# Mutations at the interface between an antibody Fv and PqqD

The surface covered by the antibody comprised a helical face, an adjoining stretch of strand and the loops beside them, mixing hydrophobic side chains with charged ones. It belonged to PqqD, the peptide chaperone of pyrroloquinoline quinone biosynthesis in Pseudomonadota. All structures and outcomes described here were computed, and none was measured experimentally.

Target sequence: MKDKTRSRRRTVRLAAGHHLQRDPAGSGHLLISPTGSVQLNESAAAILALCDGTQTREEIVARIVRAKDDRLADDVRAFLDAARRRGWIVEG

Starting Fv: VH: DVQLQESGPGLVKPSQSLSLTCTVTGYSLTKDNDLNWIRQFPGNKLEWMGYIDTFGVIAYNPSLKSRISITRDTSKNQFFLQLNSVTTEDTATYYCAIKDGNKSYWGQGTLVTVSA VL: DIVLTQSPTIMSVSPGEKVTLTCSASSSVNSNYFYWYQQKPGSSPKVWIYSASNLASGVPARFSGSGSGTSYSLTISSMEAEDAASYFCLQSYYLPPTFGGGTKLELK

This is the structural model for those sequences.
Amino acid sequence: MKDKTRSRRRTVRLAAGHHLQRDPAGSGHLLISPTGSVQLNESAAAILALCDGTQTREEIVARIVRAKDDRLADDVRAFLDAARRRGWIVEG
Amino acid sequence: DVQLQESGPGLVKPSQSLSLTCTVTGYSLTKDNDLNWIRQFPGNKLEWMGYIDTFGVIAYNPSLKSRISITRDTSKNQFFLQLNSVTTEDTATYYCAIKDGNKSYWGQGTLVTVSA
Amino acid sequence: DIVLTQSPTIMSVSPGEKVTLTCSASSSVNSNYFYWYQQKPGSSPKVWIYSASNLASGVPARFSGSGSGTSYSLTISSMEAEDAASYFCLQSYYLPPTFGGGTKLELK
């Protein structure tokens, strides 16, 4: 049977008006957005830094897992789900 | 049943630090949620102070940013407020609250009086 | 900061009357992040309406919420004695989340 459609590659990027910035008061990071800014720990900042429009959700998970610890995969997925609900990231 | 209980000193002297604990039962702090501190001044005005979430993401009211710290200990099912350099204007009833989607669970509140 | 203005500060209403409480925002906010809270003396605030128009669990059907942008309202179709309380609006779309100053609803 011929394939009617192919799955689209869906990459992840920060939503419009969102960008990362180093916290000038410390060694941490900020997420700047049209609705305000939040303080990120190192792990959250690392994940969001990969949301640049070139990688899928699972590629980001795999990249963090390879760099850190296999036990983090579910945590990374949970964080990405929360970031999407909060409007910080979009899948394109 | 979800219950939140604020605890800490009811009286604090000016220039000292205010420290409160929120103890949570019937709800796990490992779930995706926002852990908030809110205060209500004499005259009933409400002010959101800040939150910390499950992932360690923090937001503080800019009016308090240099003085406030919110932390958590999920193993004790507790989260904490520290407010430094208090003045009498910090006299209020302090509430802890959990925002879980469209649900909100509040403690009963604890009055903190800042007086010389 | 988004300023939410509730007026009047106190409203007295007879049993059975229709009540409309209003909340005006200094700039447009997303109605999905707009809430009404009810607070009785000696108790903490309780979410009454979420996303501008959805009743929280246990809220009587005589309550309704509406609005968008800068103008929001809470309506009680027929005032009951148990509805006497203070009502606060909240927006949480922009940081910091901000509350209105409240309207104390009293039974005449």

Binder residues are marked HC (heavy chain) or LC (light chain), and unmarked residues belong to the target. Numbering is sequential along each chain and follows no antibody scheme.

In the starting model, HC Asp32 formed salt bridges with Arg85 and Arg86, and HC Asp34 and HC Asp53 also paired with Arg86. In CDR-H2, HC Phe55 lay on Ala78, Phe79 and Ala82, HC Val57 on Val38, Leu40 and Trp88, and HC Ile58 along Gln39. CDR-L3 met Thr35 and Gly36. Each variant was made from, and compared with, the best design so far, termed the parent.

## HC p.Asp34Glu/p.Tyr51Phe/p.Phe55Leu

HC p.Asp34Glu/p.Tyr51Phe/p.Phe55Leu was expected to weaken binding greatly and was discarded. No reliable pose emerged. The mutations lengthened an acid paired with Arg86, removed a hydroxyl from a residue grazing Val38, and replaced the ring covering Ala78, Phe79 and Ala82. Leucine may have covered that patch poorly, but the effects could not be separated.

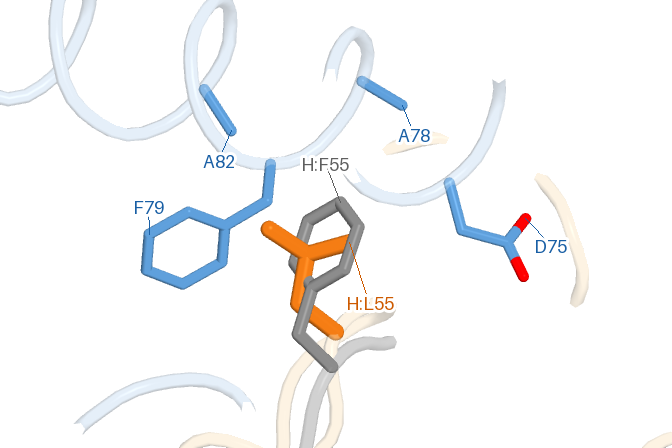
HC p.Phe55Leu is shown near Asp75, Ala78, Phe79 and Ala82, with the old side chain gray, the new one orange and target residues blue, as in all close-ups. Throughout, dashed lines are the polar contacts of just the one model drawn; only those that persist from model to model count as bonds in the text.

## LC p.Tyr93Asp

For LC p.Tyr93Asp, the predicted verdict on binding was strongly unfavorable, and the parent was retained. The tyrosine had rested against Thr35, whereas the variant could not be placed with confidence. A short, charged side chain probably could not replace the ring's broad contact with this uncharged residue.

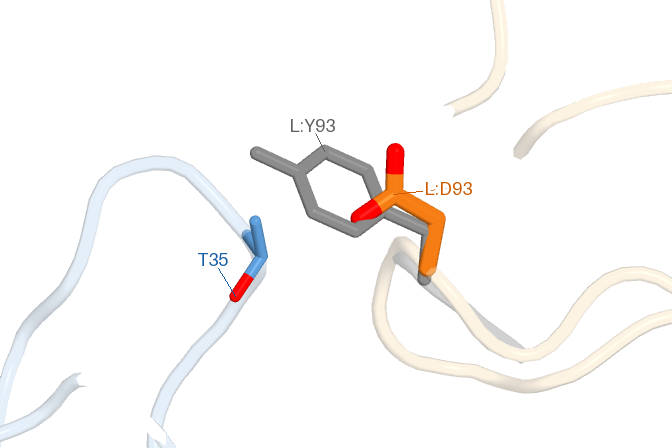
LC p.Tyr93Asp is overlaid on the parent's pose beside Thr35.

## HC p.Leu35Arg

With HC p.Leu35Arg, the modelled hold on the target tightened, and this variant became the parent. Neither leucine nor arginine at this CDR-H1 position made a persistent target contact. The contacts therefore did not explain the gain, although an indirect effect on the neighboring loops was possible.

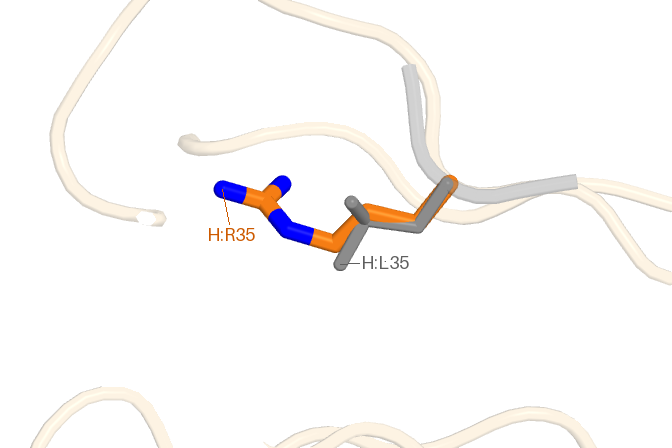
HC p.Leu35Arg is shown with no target residue close enough to be drawn.

## HC p.Val57Glu/LC p.Tyr93Met/p.Tyr94Phe

HC p.Val57Glu/LC p.Tyr93Met/p.Tyr94Phe was predicted to render the binder far less potent at binding and was not kept. No dependable pose was obtained. Burying glutamate among Val38, Leu40 and Trp88, where valine had sat, would plausibly be costly. However, both tyrosines against Thr35 changed too, so the charge could not be blamed alone.

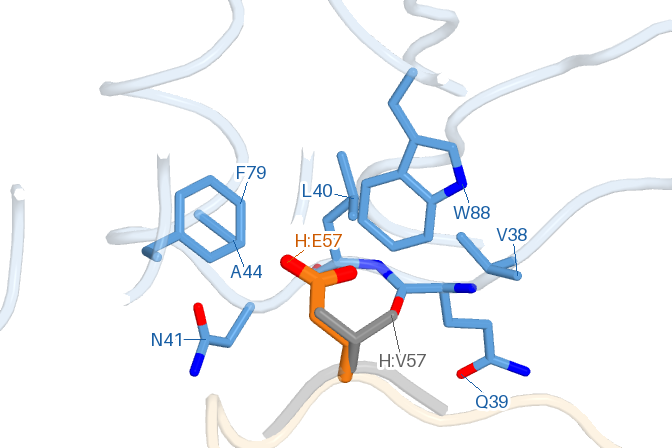
HC p.Val57Glu is overlaid on the parent's pose near Val38, Leu40, Phe79 and Trp88.

## HC p.Asp32Glu

HC p.Asp32Glu was expected to leave binding about as it was, so aspartate stayed. The longer glutamate kept the salt bridge to Arg85, gave up the one to Arg86 and came to rest against Ala82. The new packing may have offset the lost pairing.

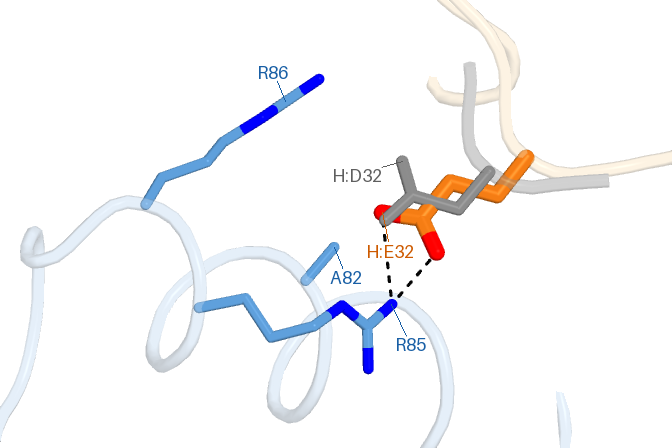
HC p.Asp32Glu is shown with Ala82, Arg85 and Arg86.

## LC p.Leu95His

Looking at LC p.Leu95His, the computed verdict was unfavorable, and leucine was retained. Histidine preserved the main-chain hydrogen bond with Thr35 but no longer lay against Gly36. Glycine leaves its backbone exposed, and leucine probably covered it better than the polar ring did. A new contact between HC Asp32 and Ala82 did not compensate.

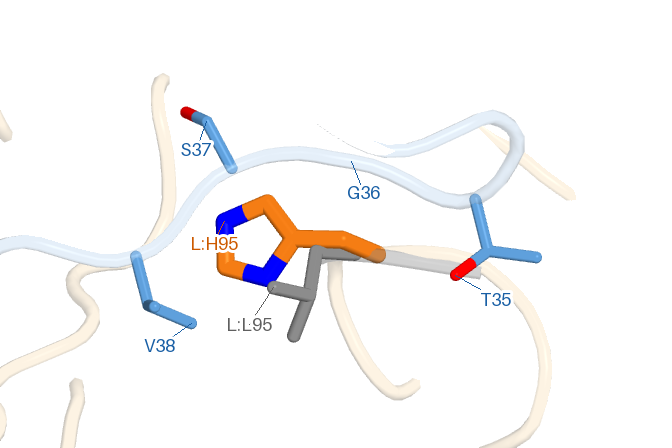
LC p.Leu95His is shown with Thr35, Gly36, Ser37 and Val38.

## HC p.Asp53Leu

With HC p.Asp53Leu, the predicted grip tightened, and the mutation joined HC Arg35 in the parent. Leucine surrendered the salt bridge to Arg86 but still packed against that residue and also reached Trp88, while HC Ile58 lost its packing on Gln39. With HC Asp32 and HC Asp34 already pairing with Arg86, nonpolar contact may have been worth more than another acid.

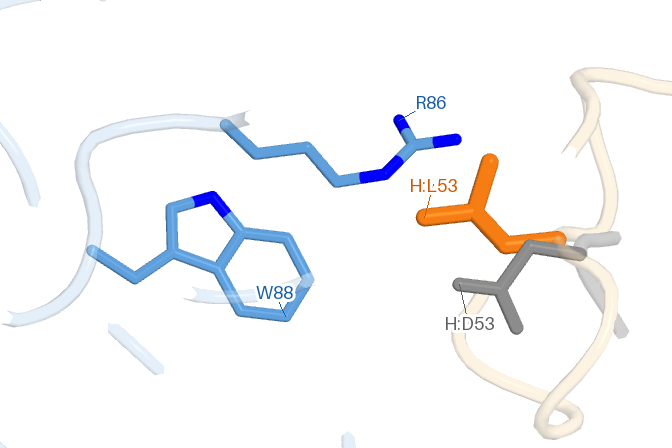
HC p.Asp53Leu is shown with Arg86 and Trp88.

## HC p.Tyr51Asp/p.Leu53Pro/p.Tyr60Ser

HC p.Tyr51Asp/p.Leu53Pro/p.Tyr60Ser was modelled as making the binder much less potent at binding and was set aside. Its placement was uncertain. The tyrosines had only brushed Val38 and Gln39, respectively, while the leucine had lain against Arg86 and Trp88. Introducing proline and removing both rings may have disturbed the shape of CDR-H2.

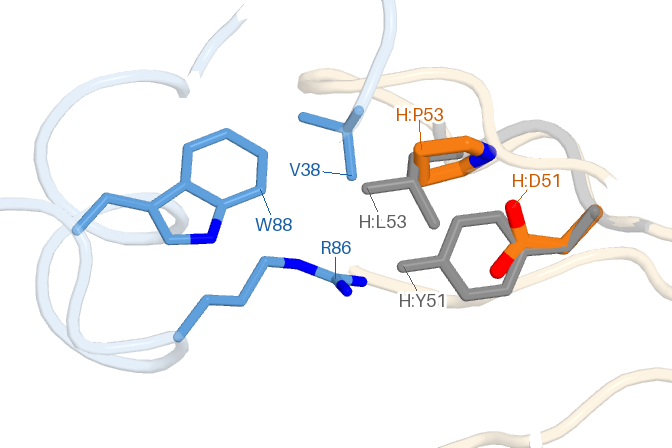
HC p.Leu53Pro and HC p.Tyr51Asp are overlaid on the parent's pose near Val38, Arg86 and Trp88.

## HC p.Tyr60Phe

HC p.Tyr60Phe was expected to leave binding essentially unchanged and was not adopted. Either ring made only glancing contact with Gln39, suggesting that the hydroxyl contributed little. HC Ile58 regained its packing against Gln39 without evident benefit.

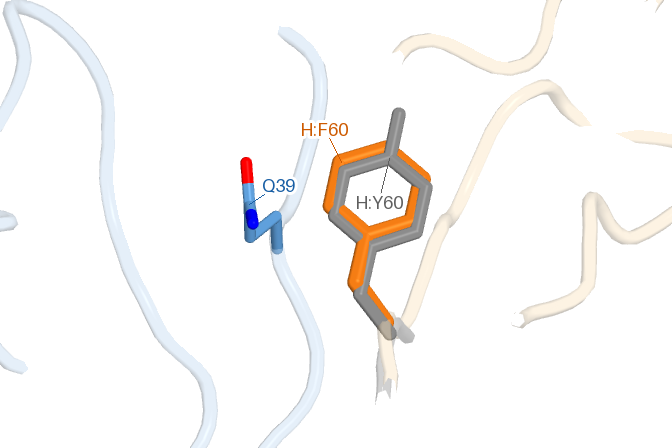
HC p.Tyr60Phe is shown beside Gln39.

## HC p.Leu53Trp/LC p.Tyr94Ser/p.Leu95Arg

For HC p.Leu53Trp/LC p.Tyr94Ser/p.Leu95Arg, the predicted verdict was very unfavorable, and the parent stood. No trustworthy pose was found. Tryptophan may have crowded Arg86 and Trp88, serine removed a ring from Thr35, and arginine brought charge to the contact with Gly36. Any of these could have contributed.

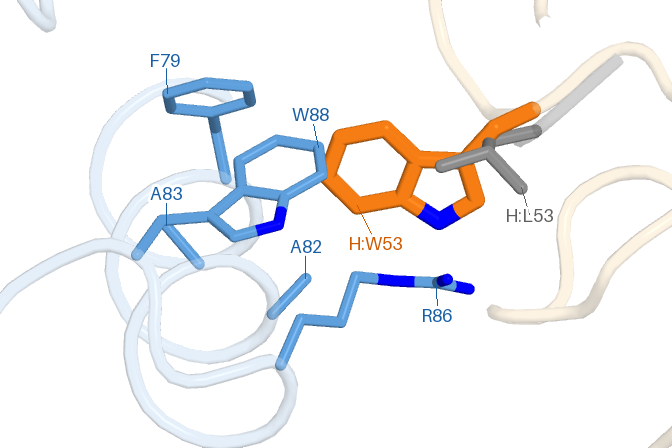
HC p.Leu53Trp is overlaid on the parent's pose near Phe79, Ala82, Arg86 and Trp88.

## HC p.Asn33Gly/p.Leu53Asp/LC p.Tyr33Asn

With HC p.Asn33Gly/p.Leu53Asp/LC p.Tyr33Asn, the modelled hold loosened, and the variant was dropped. HC Asp53 recovered its salt bridge to Arg86 but lacked leucine's contact with Trp88, and HC Ile58 packed on Gln39 again. Glycine lost the asparagine's faint contact with Arg86, while LC position 33 had no lasting contact before or after. The result agreed with the earlier preference for HC Leu53, although the other mutations may have contributed.

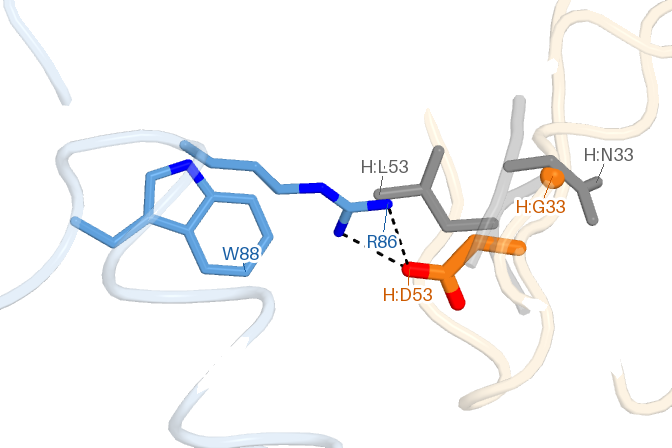
HC p.Leu53Asp and HC p.Asn33Gly are shown with Arg86 and Trp88.

## HC p.Asp34Leu/p.Leu53Asp/LC p.Pro97Phe

HC p.Asp34Leu/p.Leu53Asp/LC p.Pro97Phe was predicted to render the binder more potent at binding, and all three mutations passed into the new parent. HC Leu34 only skimmed Arg86, whereas HC Asp53 formed a salt bridge with it in place of leucine's packing on Arg86 and Trp88. Neither proline nor phenylalanine at LC position 97 steadily touched the target. Elsewhere, HC Lys31 gained a salt bridge with Asp75, and HC Ile58 packed against Gln39.

Acid and leucine had effectively traded places. Arg86 may have been better served by one acid at HC positions 34 and 53 than by both, but no mutation could be credited individually.

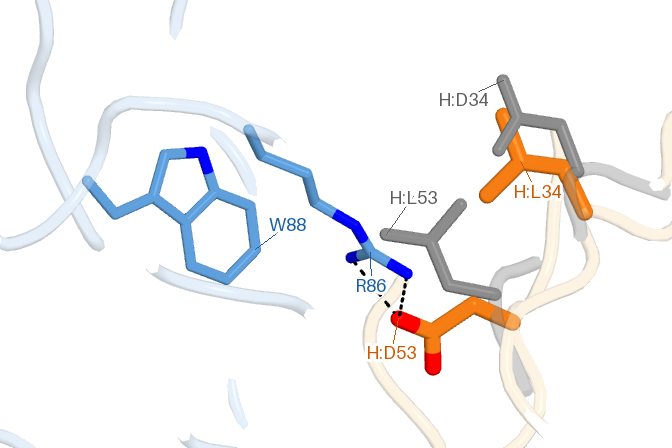
HC p.Leu53Asp and HC p.Asp34Leu are shown with Arg86 and Trp88.

## HC p.Ile58Asp

HC p.Ile58Asp was expected to weaken binding severely, so isoleucine was kept. The variant had no well-defined pose. Isoleucine had packed against Gln39 while their backbones shared a hydrogen bond. Aspartate could in principle make that bond, but it offers little nonpolar surface and favors extended strands less, which may have undone the pairing.

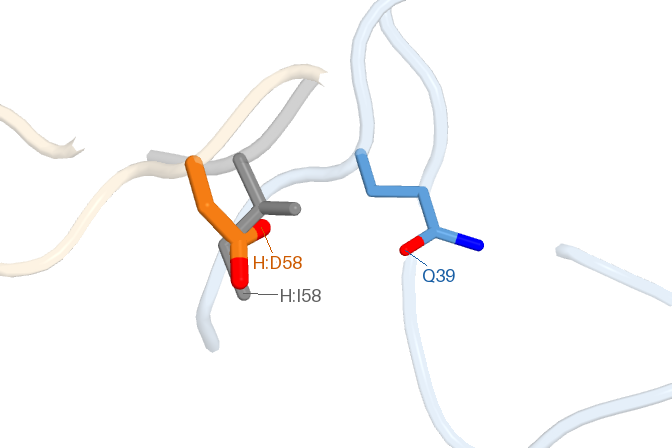
HC p.Ile58Asp is shown beside Gln39.

## HC p.Phe55Leu/p.Val57Pro/LC p.Tyr93Met

Looking at HC p.Phe55Leu/p.Val57Pro/LC p.Tyr93Met, the computed verdict was markedly unfavorable, and the parent was unchanged. The complex could not be modelled reliably. Rings were removed from the helical face and from Thr35, while proline constrained the backbone at the contact with Val38, Leu40 and Trp88. All the replacements were nonpolar, suggesting that shape mattered as well as hydrophobicity.

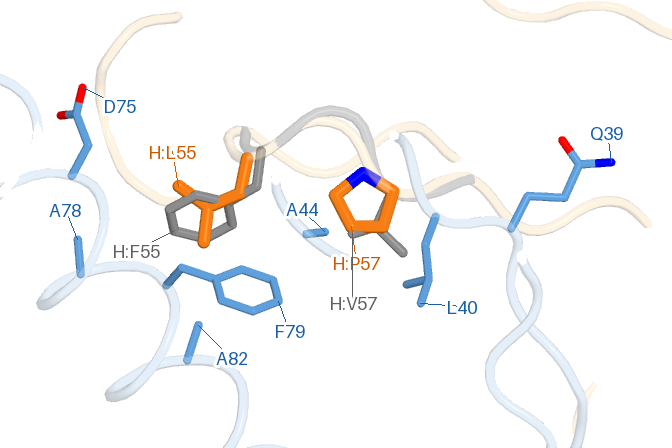
HC p.Phe55Leu and HC p.Val57Pro are overlaid on the parent's pose near Leu40, Ala78, Phe79 and Ala82.

## LC p.Tyr33Glu

With LC p.Tyr33Glu, the predicted hold was about the same, and tyrosine remained. In this parent the ring just grazed Arg85. Glutamate, despite its complementary charge, formed no stable target contact, so the position appeared peripheral.

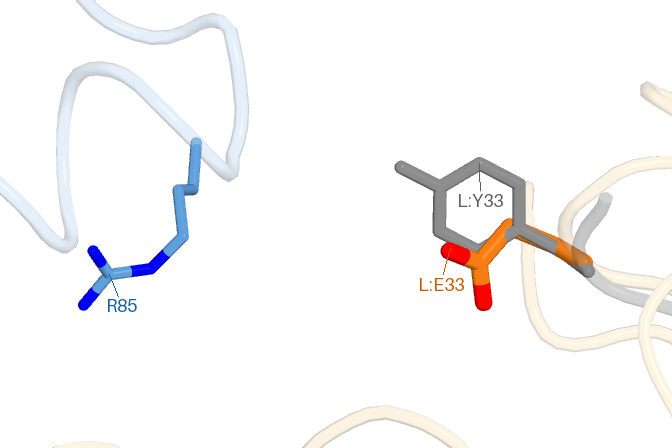
LC p.Tyr33Glu is shown near Arg85.

## HC p.Asp32Met

HC p.Asp32Met was modelled as rendering the binder far less potent at binding and was rejected. No credible pose was produced. The aspartate had packed against Ala82 and Arg85 and formed salt bridges with Arg85 and Arg86. Since glutamate had been tolerated in an earlier parent, the missing negative charge was a likelier cause than the added length.

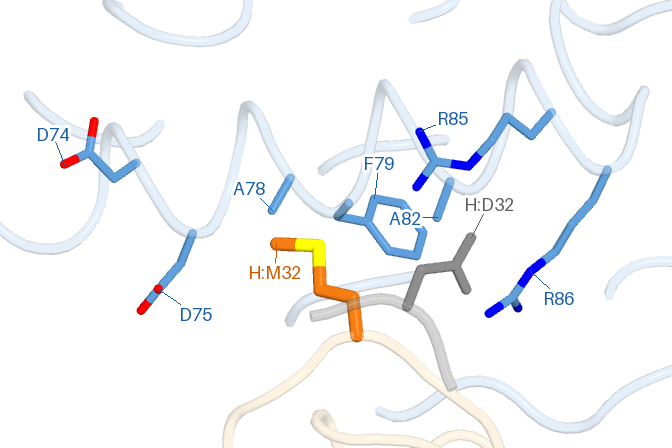
HC p.Asp32Met is overlaid on the parent's pose near Ala82, Arg85 and Arg86.

## HC p.Leu34Glu/p.Phe55Val/p.Ile58Ser

HC p.Leu34Glu/p.Phe55Val/p.Ile58Ser was expected to weaken binding greatly and was not carried forward. Its position on the target was unresolved. Glutamate returned an acid to a site bordering Arg86, while valine and serine shrank the side chains covering the helical face and Gln39. Lost packing was a plausible cause, though the mutations were not tested separately.

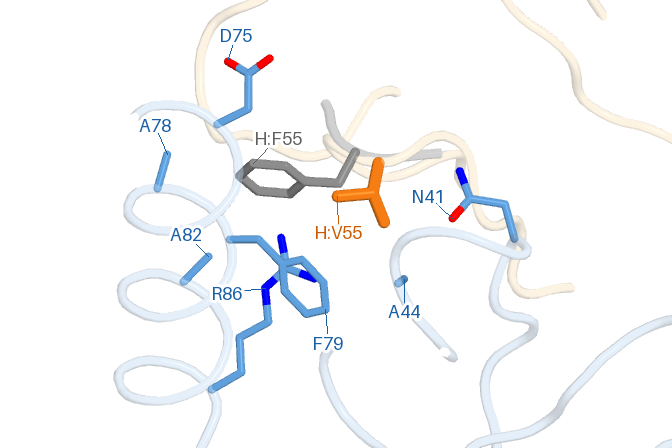
HC p.Phe55Val is overlaid on the parent's pose near Asn41, Ala78, Phe79 and Ala82.

## The resulting design and the preferences of the target

The best design carried HC p.Asp34Leu/p.Leu35Arg/LC p.Pro97Phe, with HC position 53 restored to aspartate. It was predicted to bind far better than the starting Fv, although its interface was modelled with only moderate confidence.

Final sequence: VH: DVQLQESGPGLVKPSQSLSLTCTVTGYSLTKDNLRNWIRQFPGNKLEWMGYIDTFGVIAYNPSLKSRISITRDTSKNQFFLQLNSVTTEDTATYYCAIKDGNKSYWGQGTLVTVSA VL: DIVLTQSPTIMSVSPGEKVTLTCSASSSVNSNYFYWYQQKPGSSPKVWIYSASNLASGVPARFSGSGSGTSYSLTISSMEAEDAASYFCLQSYYLPFTFGGGTKLELK

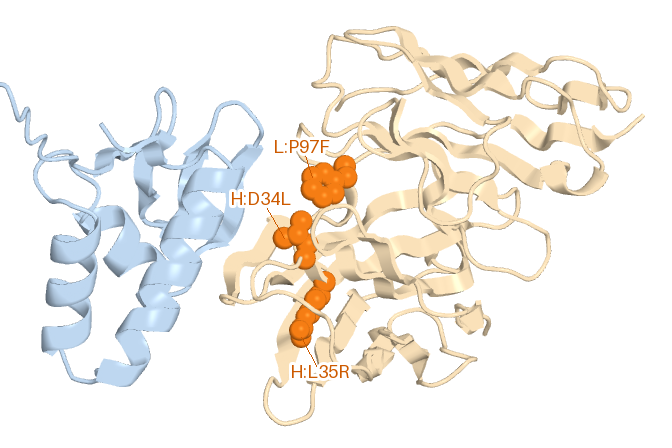
The final complex is shown with the target pale blue, the binder pale orange and side chains differing from the start as orange spheres.

The predictions favored an acid at HC position 32 facing Arg85 and Arg86, with HC Lys31 pairing with Asp75 nearby. At HC positions 34 and 53, the better designs combined one aspartate with one leucine, in either order. HC Arg35 was also favored, and LC Phe97 accompanied a gain, though neither made steady target contact.

The hydrophobic surface was best served by HC Phe55, covering Ala78, Phe79 and Ala82 with a backbone hydrogen bond to Asn41, and by the compact HC Val57 against Val38, Leu40 and Trp88. Both, however, were only ever changed alongside other residues. Single mutations gave firmer support to the branched, nonpolar HC Ile58 along Gln39, the aromatic LC Tyr93 beside LC Tyr94 on Thr35, and LC Leu95 over Gly36.

Overall, the predictions favored keeping these packing residues and their backbone hydrogen bonds intact. They argued against removing the charge at HC position 32, placing acids at HC position 58 or LC position 93, or putting histidine at LC position 95, and more tentatively against prolines or smaller side chains at the CDR-H2 contacts.